The target was the cell fate regulator YlbF (YheA/YmcA/DUF963 family) from Carboxydocella.

Target sequence: MSKVIEKARELAFALSECPELKEVREAEIAMNKDPEALEIIAEFQEKQQEFQEAFFAGRELTPEQELVRAAIESKMENNPSIRRYLEAQHQLEKLLQTVNTVIGQALSGDSACGSGGCASCGSTCG

Starting nanobody binder, numbered sequentially along the chain: QVQLVESGGRLVQTGGSLRLSCAASGDILRILNVGWFRQAPGKEREFVAAISWRGGDTYYADSVAGRFTISRDNAKNTVALQMNSLKPEDTAIYYCAAEEKILGIPFRNYWGQGTQVTVSS

Computed backbone of the complex, before any changes:
């Protein structure tokens, strides 16, 4: 088994136990018990195709569509369980971005094992 | 939350090649698609190519299929557009754009400031 794969499994285990992921799961459970939050999410889902069609057409939203998007955003900001879930996702995504940056630096040769540094990759450097 | 910076636009001869780059920064893990659009003088902005941020699926407008290649470099959070066999009709301002998702749903788009590509005959 590759040492890289071995360390990837250790990383996956650490991620499965991290407080950031635990909070995302707890926030999702709380949000799913909030009928107001579910109604806001349903409204958002109903409009999502319209927003995506504008993107691939290279068009900005019309003023009317922008009012709808802004209203949905306001409803999400004012709902405590949605806010909790979005903040939890944000924290987890920041952690994952940091992990991805570390891996990416190794592949580009900036500061990981492939460039001579030993401490950050866990490889045996002597 | 997401900033996009294009680079690489310049003057090239018909039949030439050019590589555009788009650097993404900020909360990029929420990005679903990153793409290139272009706007020629007097025309509406049109789709050129896109790549899914995580899956790597690529999409191309018919007018550029086979000539342009979109790719991403996750290490540098960049998306590149390799443009080959350039024609005068490819002359335009090229924009990088990113589609953000929230709750798994497309929500907001971010646009770069654009980079000028001019193809001389």
């Amino acid at each position: 088994m590759s040492k890289v794969i071995e360390k990837a499994r250790e990383l996956a285990f650490a991620l499965s136990e991290c407080p950031e992921l635990k909070e995302v799961r707890e926030a999702e459970i709380a949000m799913n018990k909030d009928p107001e939050a579910l109604e806001i999410i349903a409204e958002f889902q109903e409009k999502q195709q319209e927003f995506q069609e504008a993107f691939f057409a290279g068009r900005e939203l019309t003023p009317e569509q922008e009012l709808v998007r802004a209203a949905i955003e306001s409803k999400m900001e004012n709902n405590p369980s949605i806010r909790r879930y979005l903040e939890a996702q944000h924290q987890l995504e920041k952690l994952l971005q940091t992990v991805n940056t570390v891996i990416g630096q190794a592949l580009s040769g900036d500061s990981a094992c492939g460039s001579g540094g030993c401490a950050s990759c866990g490889s045996t450097c002597g | 939350q997401v900033q996009l910076v294009e680079s690489g636009g310049r003057l090239v001869q018909t039949g030439g090649s050019l590589r555009l780059s788009c650097a993404a920064s900020g909360d990029i893990l929420r990005i679903l698609n990153v793409g290139w659009f272009r706007q020629a003088p007097g025309k509406e902005r049109e789709f050129v190519a896109a790549i899914s941020w995580r899956g790597g699926d690529t999409y191309y407008a018919d007018s550029v299929a086979g000539r342009f290649t979109i790719s991403r470099d996750n290490a540098k959070n960049t998306v590149a557009l390799q443009m080959n066999s350039l024609k005068p009709e490819d002359t335009a301002i090229y924009y990088c754009a990113a589609e953000e998702k929230i709750l798994g749903i497309p929500f907001r788009n971010y646009w770069g400031q654009g980079t000028q590509v001019t193809v001389s005959s």

All structures and effects described here were computed, and none was confirmed by experiment.

## Variant 1: Leu103Phe and Arg108Pro

Two replacements in the binder's CDR3 loop, Leu103Phe and Arg108Pro, gave a large predicted loss against the starting design, which remained the baseline. Leu103 had nestled among target Met31, Ile41, Tyr85 and Leu86, while Arg108 formed a salt bridge with target Glu73. The variant could not be placed reliably. A rigid ring may fit that hydrophobic patch poorly, and proline both removes the charge and restricts the backbone.

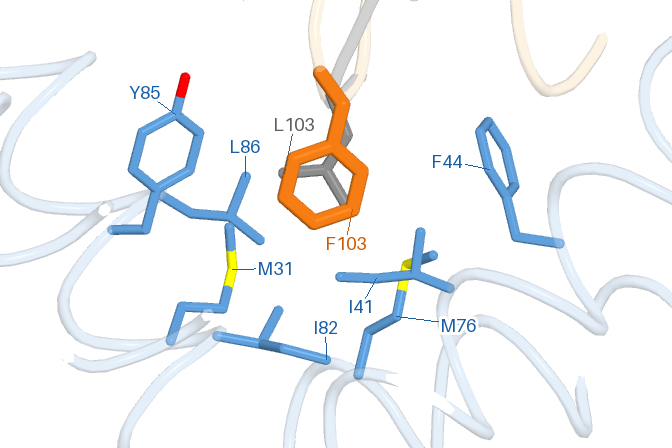
Leu103Phe, with the old side chain gray, the new one orange, and target residues including Met31, Ile41, Tyr85 and Leu86 blue. Each close-up shows one of several predicted models, with close polar atoms joined by dashes; the discussion ignores those that don't recur across predictions.

## Variant 2: Glu99Gln and Ile102Val

Glu99Gln and Ile102Val, both in CDR3, were together predicted to be neutral and were not kept. Gln99 stayed against target Phe55 but lacked the glutamate's hydrogen bond to Gln52. Val102 still met target Phe44 and Leu86 and added Met76, while binder Asn33 and Trp111 picked up target Phe55 and Glu60, respectively. The extra packing may have offset the missing bond.

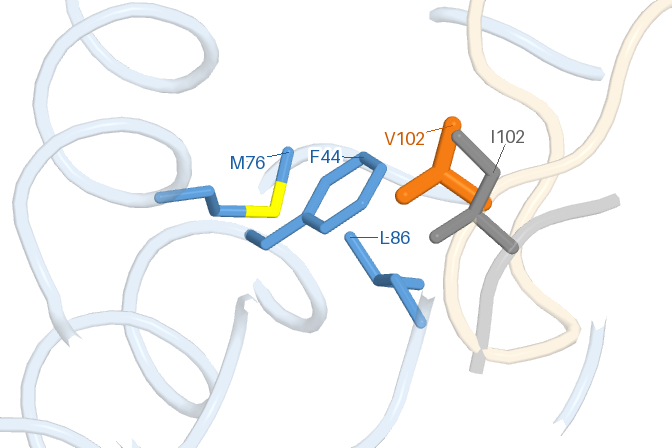
Ile102Val beside target Phe44, Met76 and Leu86.

## Variant 3: Gly26Lys and Phe107Leu

Combining Gly26Lys in CDR1 with Phe107Leu in CDR3 was predicted to be strongly deleterious. The Gly26 backbone had hydrogen-bonded to target Gln97, and Phe107 had lain against target Phe44, Arg69, Glu73 and Met76. No dependable model emerged, but leucine might cover that broad surface less well than a flat ring, and lysine might disfavor a backbone shape open to glycine.

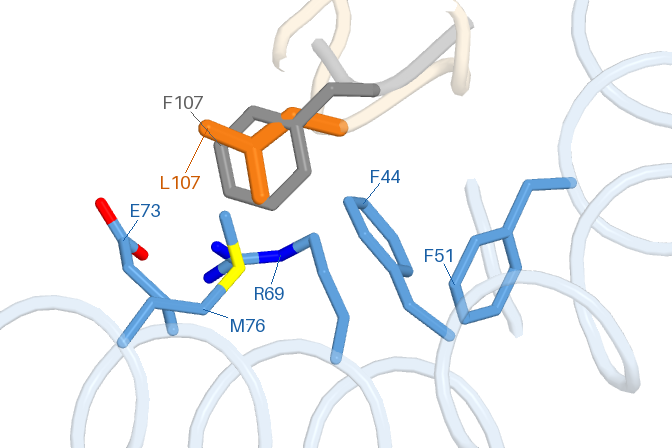
Phe107Leu among target Phe44, Phe51, Arg69, Glu73 and Met76.

## Variant 4: Arg30Asn and Pro106Arg

A predicted loss followed Arg30Asn in CDR1 and Pro106Arg in CDR3. Arg30 had only grazed target Leu86 and Gln89, whereas Pro106 rested on Gln48 and Gln52, one turn apart on a target helix. The new contacts were uncertain. A long, flexible arginine may be a poor substitute for a compact ring that also stiffens the loop.

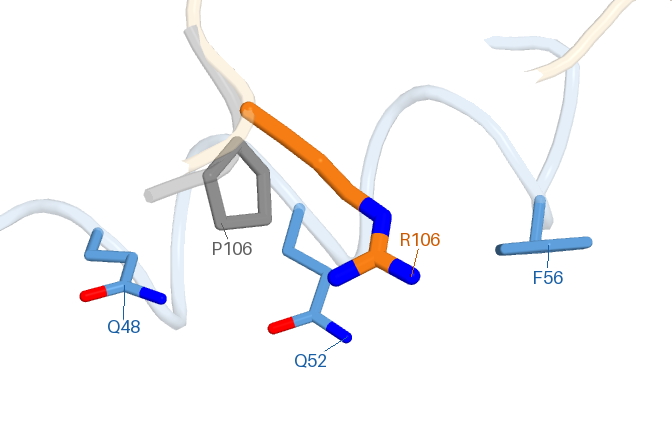
Pro106Arg near target Gln48, Gln52 and Phe56.

## Variant 5: Ile28Gly and Ala50Ser

Ile28Gly in CDR1, paired with Ala50Ser in CDR2, was predicted to be deleterious. Ile28 had merely brushed target Gln97, Ala50 had no consistent partner, and the variant's placement was unreliable. The contacts therefore did not explain the result.

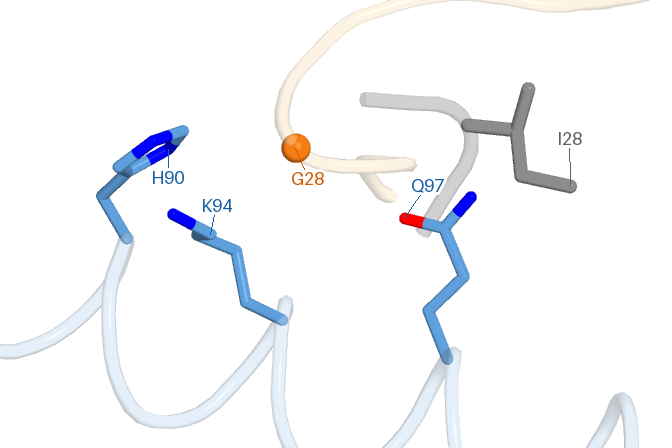
Ile28Gly near target His90, Lys94 and Gln97, with the variant overlaid on the baseline pose.

## Variant 6: Pro106His and Asn109Tyr

The CDR3 replacements Pro106His and Asn109Tyr brought a large predicted loss. In the baseline, Pro106 touched target Gln48 and Gln52, and Asn109 touched target Phe55. Two bulky aromatic side chains may have crowded the loop's approach to the helix, although the modelled complex was too uncertain to show this.

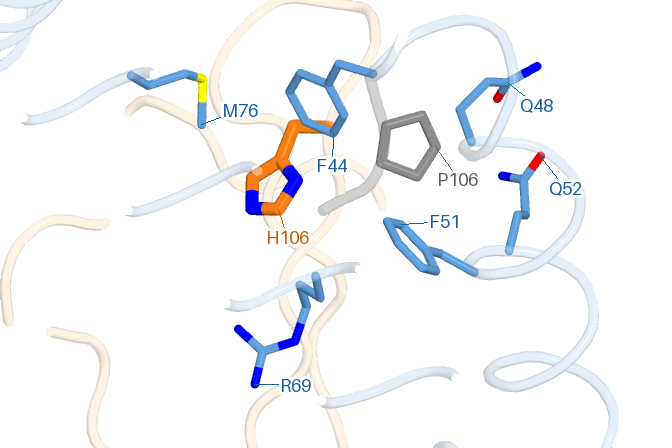
Pro106His overlaid on the baseline pose, with target residues including Gln48, Phe51 and Gln52.

## Variant 7: Ile102Phe and Asn109His

Introducing Ile102Phe and Asn109His into CDR3 was predicted to be deleterious. Ile102 had packed against target Phe44 and Leu86, and Asn109 against target Phe55. Both replacements added bulk at sites already in contact, so a poorer fit was plausible, but there was no trustworthy pose to confirm it.

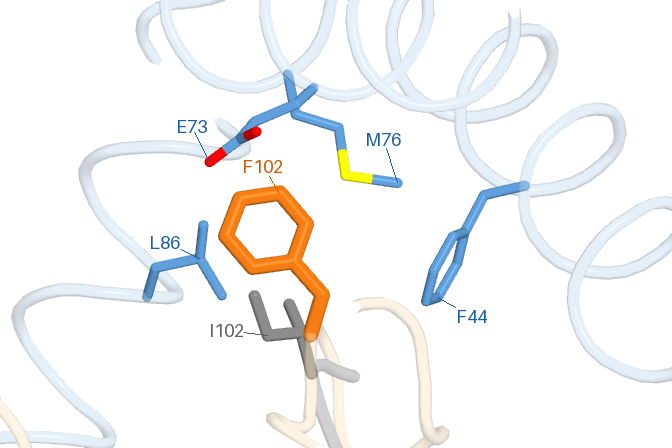
Ile102Phe beside target Phe44, Glu73, Met76 and Leu86.

## Variant 8: Asn33Trp and Glu99Gln

Asn33Trp in CDR1 and Glu99Gln in CDR3 produced a predicted gain and entered the baseline. Where Asn33 had scarcely reached target Phe56, Trp33 packed against both Phe55 and Phe56. Gln99 preserved the hydrogen bond to target Gln52 and the contact with Phe55, and binder Leu29 gained target Lys94. A broad indole ring suits a pair of phenylalanines, making tryptophan the likelier contributor, particularly as Glu99Gln had earlier belonged to a neutral pair. Neither replacement was tested alone, however.

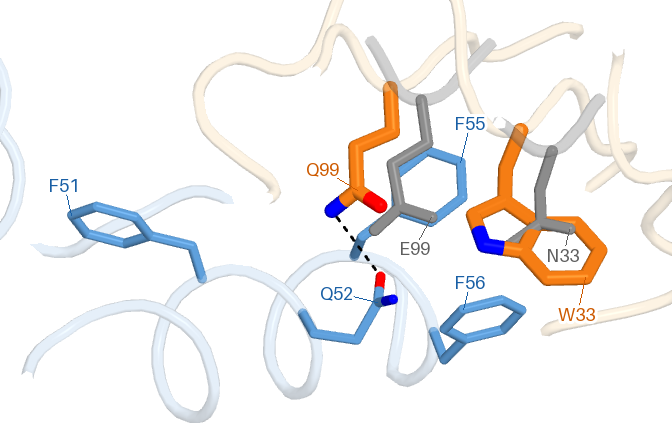
Asn33Trp and Glu99Gln with target Phe51, Gln52, Phe55 and Phe56.

## Variant 9: Ala98Gln and Pro106Gly

Against the new baseline, Ala98Gln and Pro106Gly in CDR3 were predicted to be strongly deleterious. Ala98 had made marginal contact with target Phe55, and Pro106 had leaned on target Gln52. The variant's contacts could not be assigned. Exchanging the most constrained residue for the most flexible may have loosened the loop, consistent with the other losses involving Pro106.

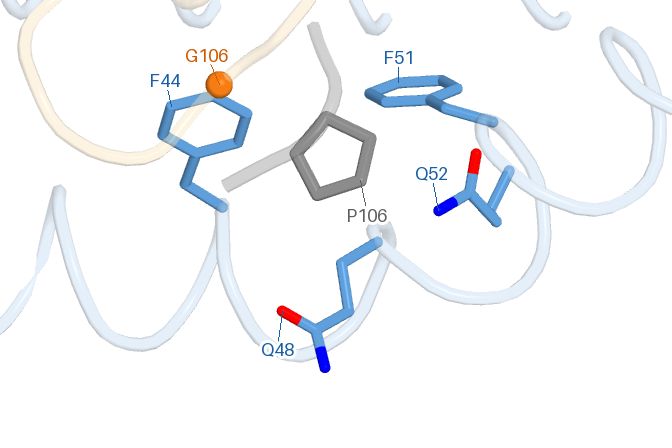
Pro106Gly overlaid on the baseline pose, beside target Phe44, Gln48, Phe51 and Gln52.

## Variant 10: Lys101Thr and Leu103Met

The CDR3 pair Lys101Thr and Leu103Met was predicted to be beneficial and was carried forward. Neither residue at binder position 101 engaged the target consistently. Met103 retained target Ile41 and Tyr85 but not Met31 or Leu86 in this model, while binder Pro106 gained target Gln48 and Phe51. Unbranched, pliable methionine may have let the loop settle differently, though the contacts at the replaced positions did not themselves explain the gain.

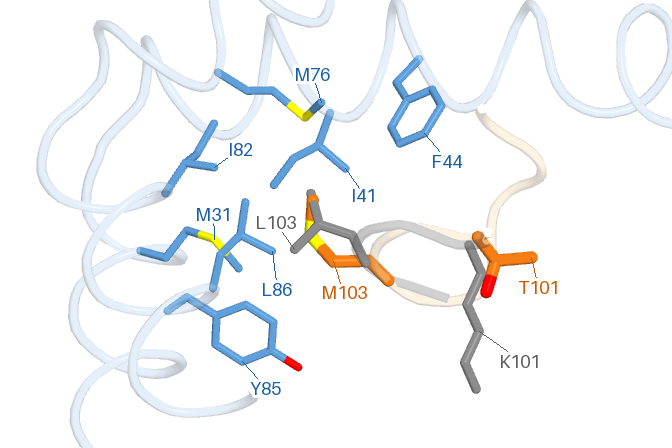
Leu103Met and Lys101Thr, with target residues including Met31, Ile41, Tyr85 and Leu86.

## Variant 11: Ile102Phe and Phe107Asp

With Ile102Phe and Phe107Asp in CDR3, the predicted loss was large. Phe102 met target Phe44, Met76 and Leu86, just as the baseline isoleucine had. Asp107 kept target Phe44 and formed a salt bridge with Arg69, but gave up packing on Glu73 and Met76. The new charge pair may have been poor compensation for losing an aromatic surface and stripping water from a carboxylate. Phe102 could also have contributed.

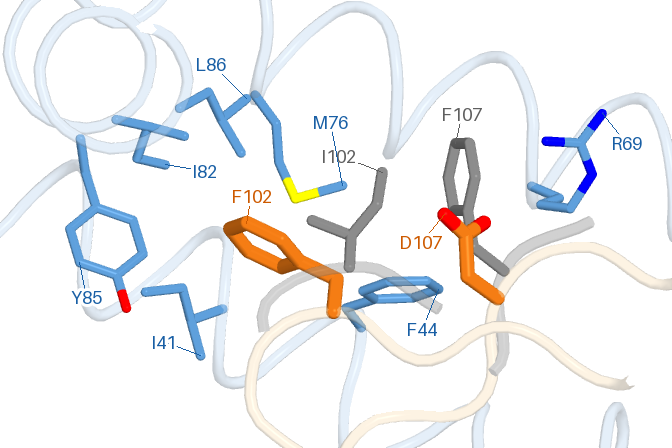
Ile102Phe and Phe107Asp, with target residues including Phe44, Arg69, Met76 and Leu86.

## Variant 12: Ala98Leu and Ile105Leu

Ala98Leu and Ile105Leu, both in CDR3, yielded a predicted gain and joined the baseline. Leu98, like alanine, only skimmed target Phe55, and Leu105 kept target Phe44 and Gln48 while releasing Gln45. Nearby, binder Gln99 and Asn109 formed hydrogen bonds to the backbone of target Phe51, with Gln99 leaving target Gln52. Binder Pro106 and Phe107 lost their packing on target Phe51 and Met76, respectively. The benefit may thus have been indirect, arising from a loop better seated for hydrogen bonding.

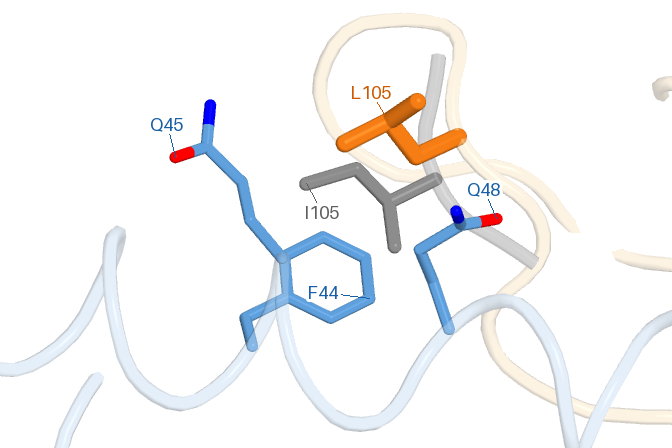
Ile105Leu beside target Phe44, Gln45 and Gln48.

## Variant 13: Ala50Asn and Ile102Leu

Together, Ala50Asn in CDR2 and Ile102Leu in CDR3 were predicted to be deleterious. Ala50 by now touched target Phe56, and Asn50 did too, but the binder's framework Phe47 lost its contact with that ring. Leu102 retained target Phe44, Met76 and Leu86. A larger, polar residue at position 50 may have disturbed the aromatic packing, although the altered branching at 102 could not be excluded as a cause.

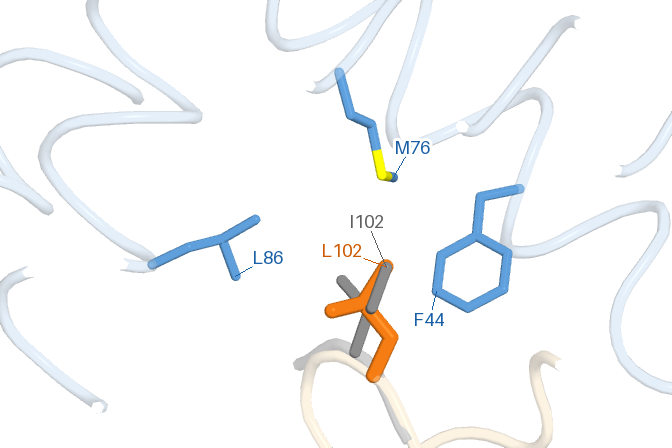
Ile102Leu with target Phe44, Met76 and Leu86.

## Variant 14: Ala97Ser and Pro106Thr

A large predicted loss accompanied Ala97Ser and Pro106Thr in CDR3. Ser97 maintained alanine's contact with target Phe55. Where proline had packed on target Gln48 and Gln52, Thr106 hydrogen-bonded to Gln48 through backbone and side chain and touched Phe51 and Gln52. Binder Leu105 also reached target Gln45. Yet binder Gln99 and Asn109 lost their bonds to the target's Phe51 backbone, suggesting that new local contacts came at the expense of the loop's overall fit.

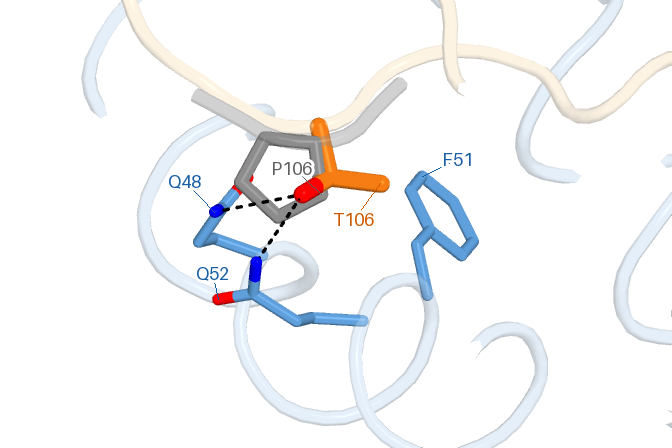
Pro106Thr beside target Gln48, Phe51 and Gln52.

## Variant 15: Leu98Thr and Arg108Pro

Leu98Thr and Arg108Pro in CDR3 were predicted to be strongly deleterious. Leu98 had lain at the fringe of target Phe55. Arg108 had paired with target Glu73 and packed against Arg69 despite their like charges. As in the earlier variant containing Pro108, no reliable pose emerged, which hinted that the salt bridge or the local backbone shape mattered.

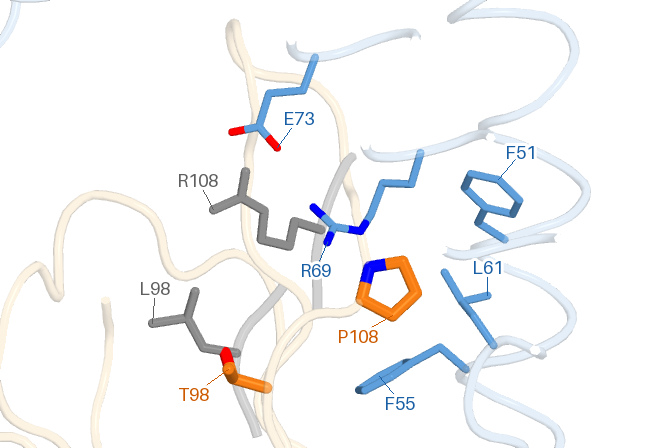
Arg108Pro and Leu98Thr, with target residues including Phe55, Arg69 and Glu73.

## Variant 16: Ala50Val and Ala97Val

Enlarging two alanines, through Ala50Val in CDR2 and Ala97Val in CDR3, led to a large predicted loss. Val50 touched target Phe55 instead of Phe56, while Val97 stayed on Phe55. Binder Gln99 and Asn109 let go of the target's Phe51 backbone, Gln99 returned to target Gln52, and binder Leu105 gained target Gln45. The branched side chains may have shifted the binder on the phenylalanine pair, so that added hydrophobic bulk worsened the fit.

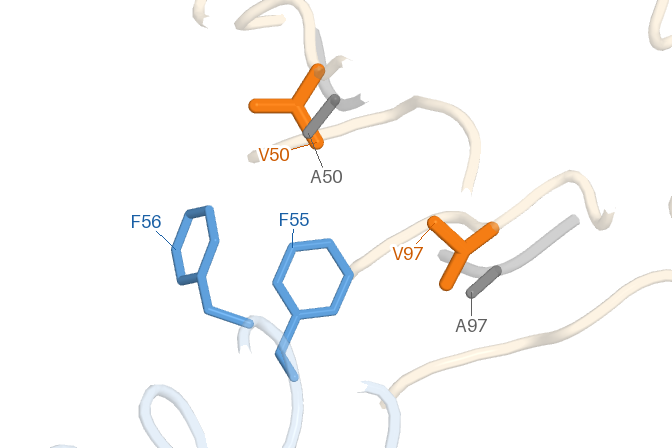
Ala50Val and Ala97Val with target Phe55 and Phe56.

## Variant 17: Asp27Ala and Leu105Glu

The combination of Asp27Ala in CDR1 and Leu105Glu in CDR3 was predicted to be deleterious. Alanine removed a hydrogen bond to target His90. Glu105 retained target Phe44 and Gln48 but put a charge beside a nonpolar ring. Although binder Gln99 regained its bond to target Gln52, binder Leu29 lost target Glu93 and Gln97, and binder Arg54 lost its salt bridge to Glu93. Either the loosening of this polar region or the new charge could have been responsible.

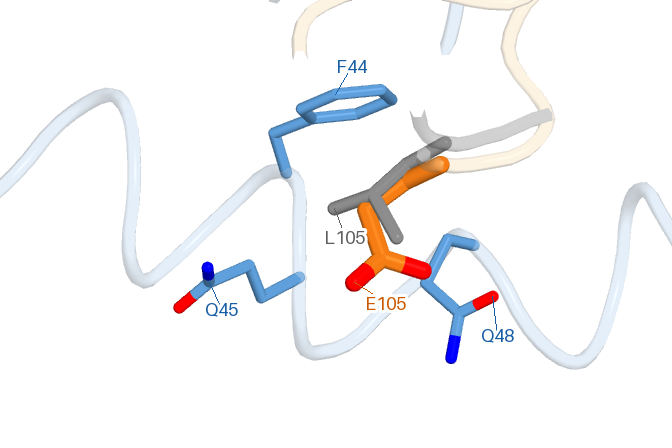
Leu105Glu beside target Phe44, Gln45 and Gln48.

## The final design and the target's preferences

Variant 12 was the best overall, carrying Asn33Trp, Ala98Leu, Glu99Gln, Lys101Thr, Leu103Met and Ile105Leu. It represented a large predicted gain over the start, with an interface modelled at moderate confidence.

Final sequence: QVQLVESGGRLVQTGGSLRLSCAASGDILRILWVGWFRQAPGKEREFVAAISWRGGDTYYADSVAGRFTISRDNAKNTVALQMNSLKPEDTAIYYCALQETIMGLPFRNYWGQGTQVTVSS

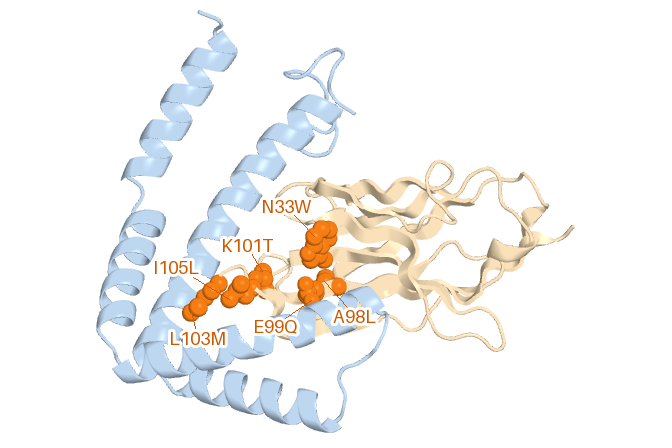
The final complex, with the target pale blue, the binder pale orange and the side chains that differ from the start as orange spheres.

Because replacements came in pairs, preferences at single positions remained inferences. The predictions favored surrounding target Phe55 and Phe56 with the binder's aromatic Trp33, Phe37 and Phe47, alongside small alanines at 50 and 97. On the hydrophobic surface around target Phe44 and Leu86, they favored aliphatic residues at binder positions 102 and 105, an aromatic ring at 107, and flexible Met103, which in the final model reached target Met31, Ile41, Tyr85 and Leu86.

The favored polar contacts joined binder Gln99 and Asn109 to the target's Phe51 backbone, and framework Arg45 to its Gly58 backbone. Binder Asp27, Arg54 and Arg108 paired with target His90, Glu93 and Glu73, respectively.

The predictions disfavored every variant that replaced binder Pro106 or enlarged Ala50 or Ala97. They also weighed against variants with phenylalanine at 102 or 103, an acidic residue at 105 or 107, proline at 108, or an aromatic ring at 109.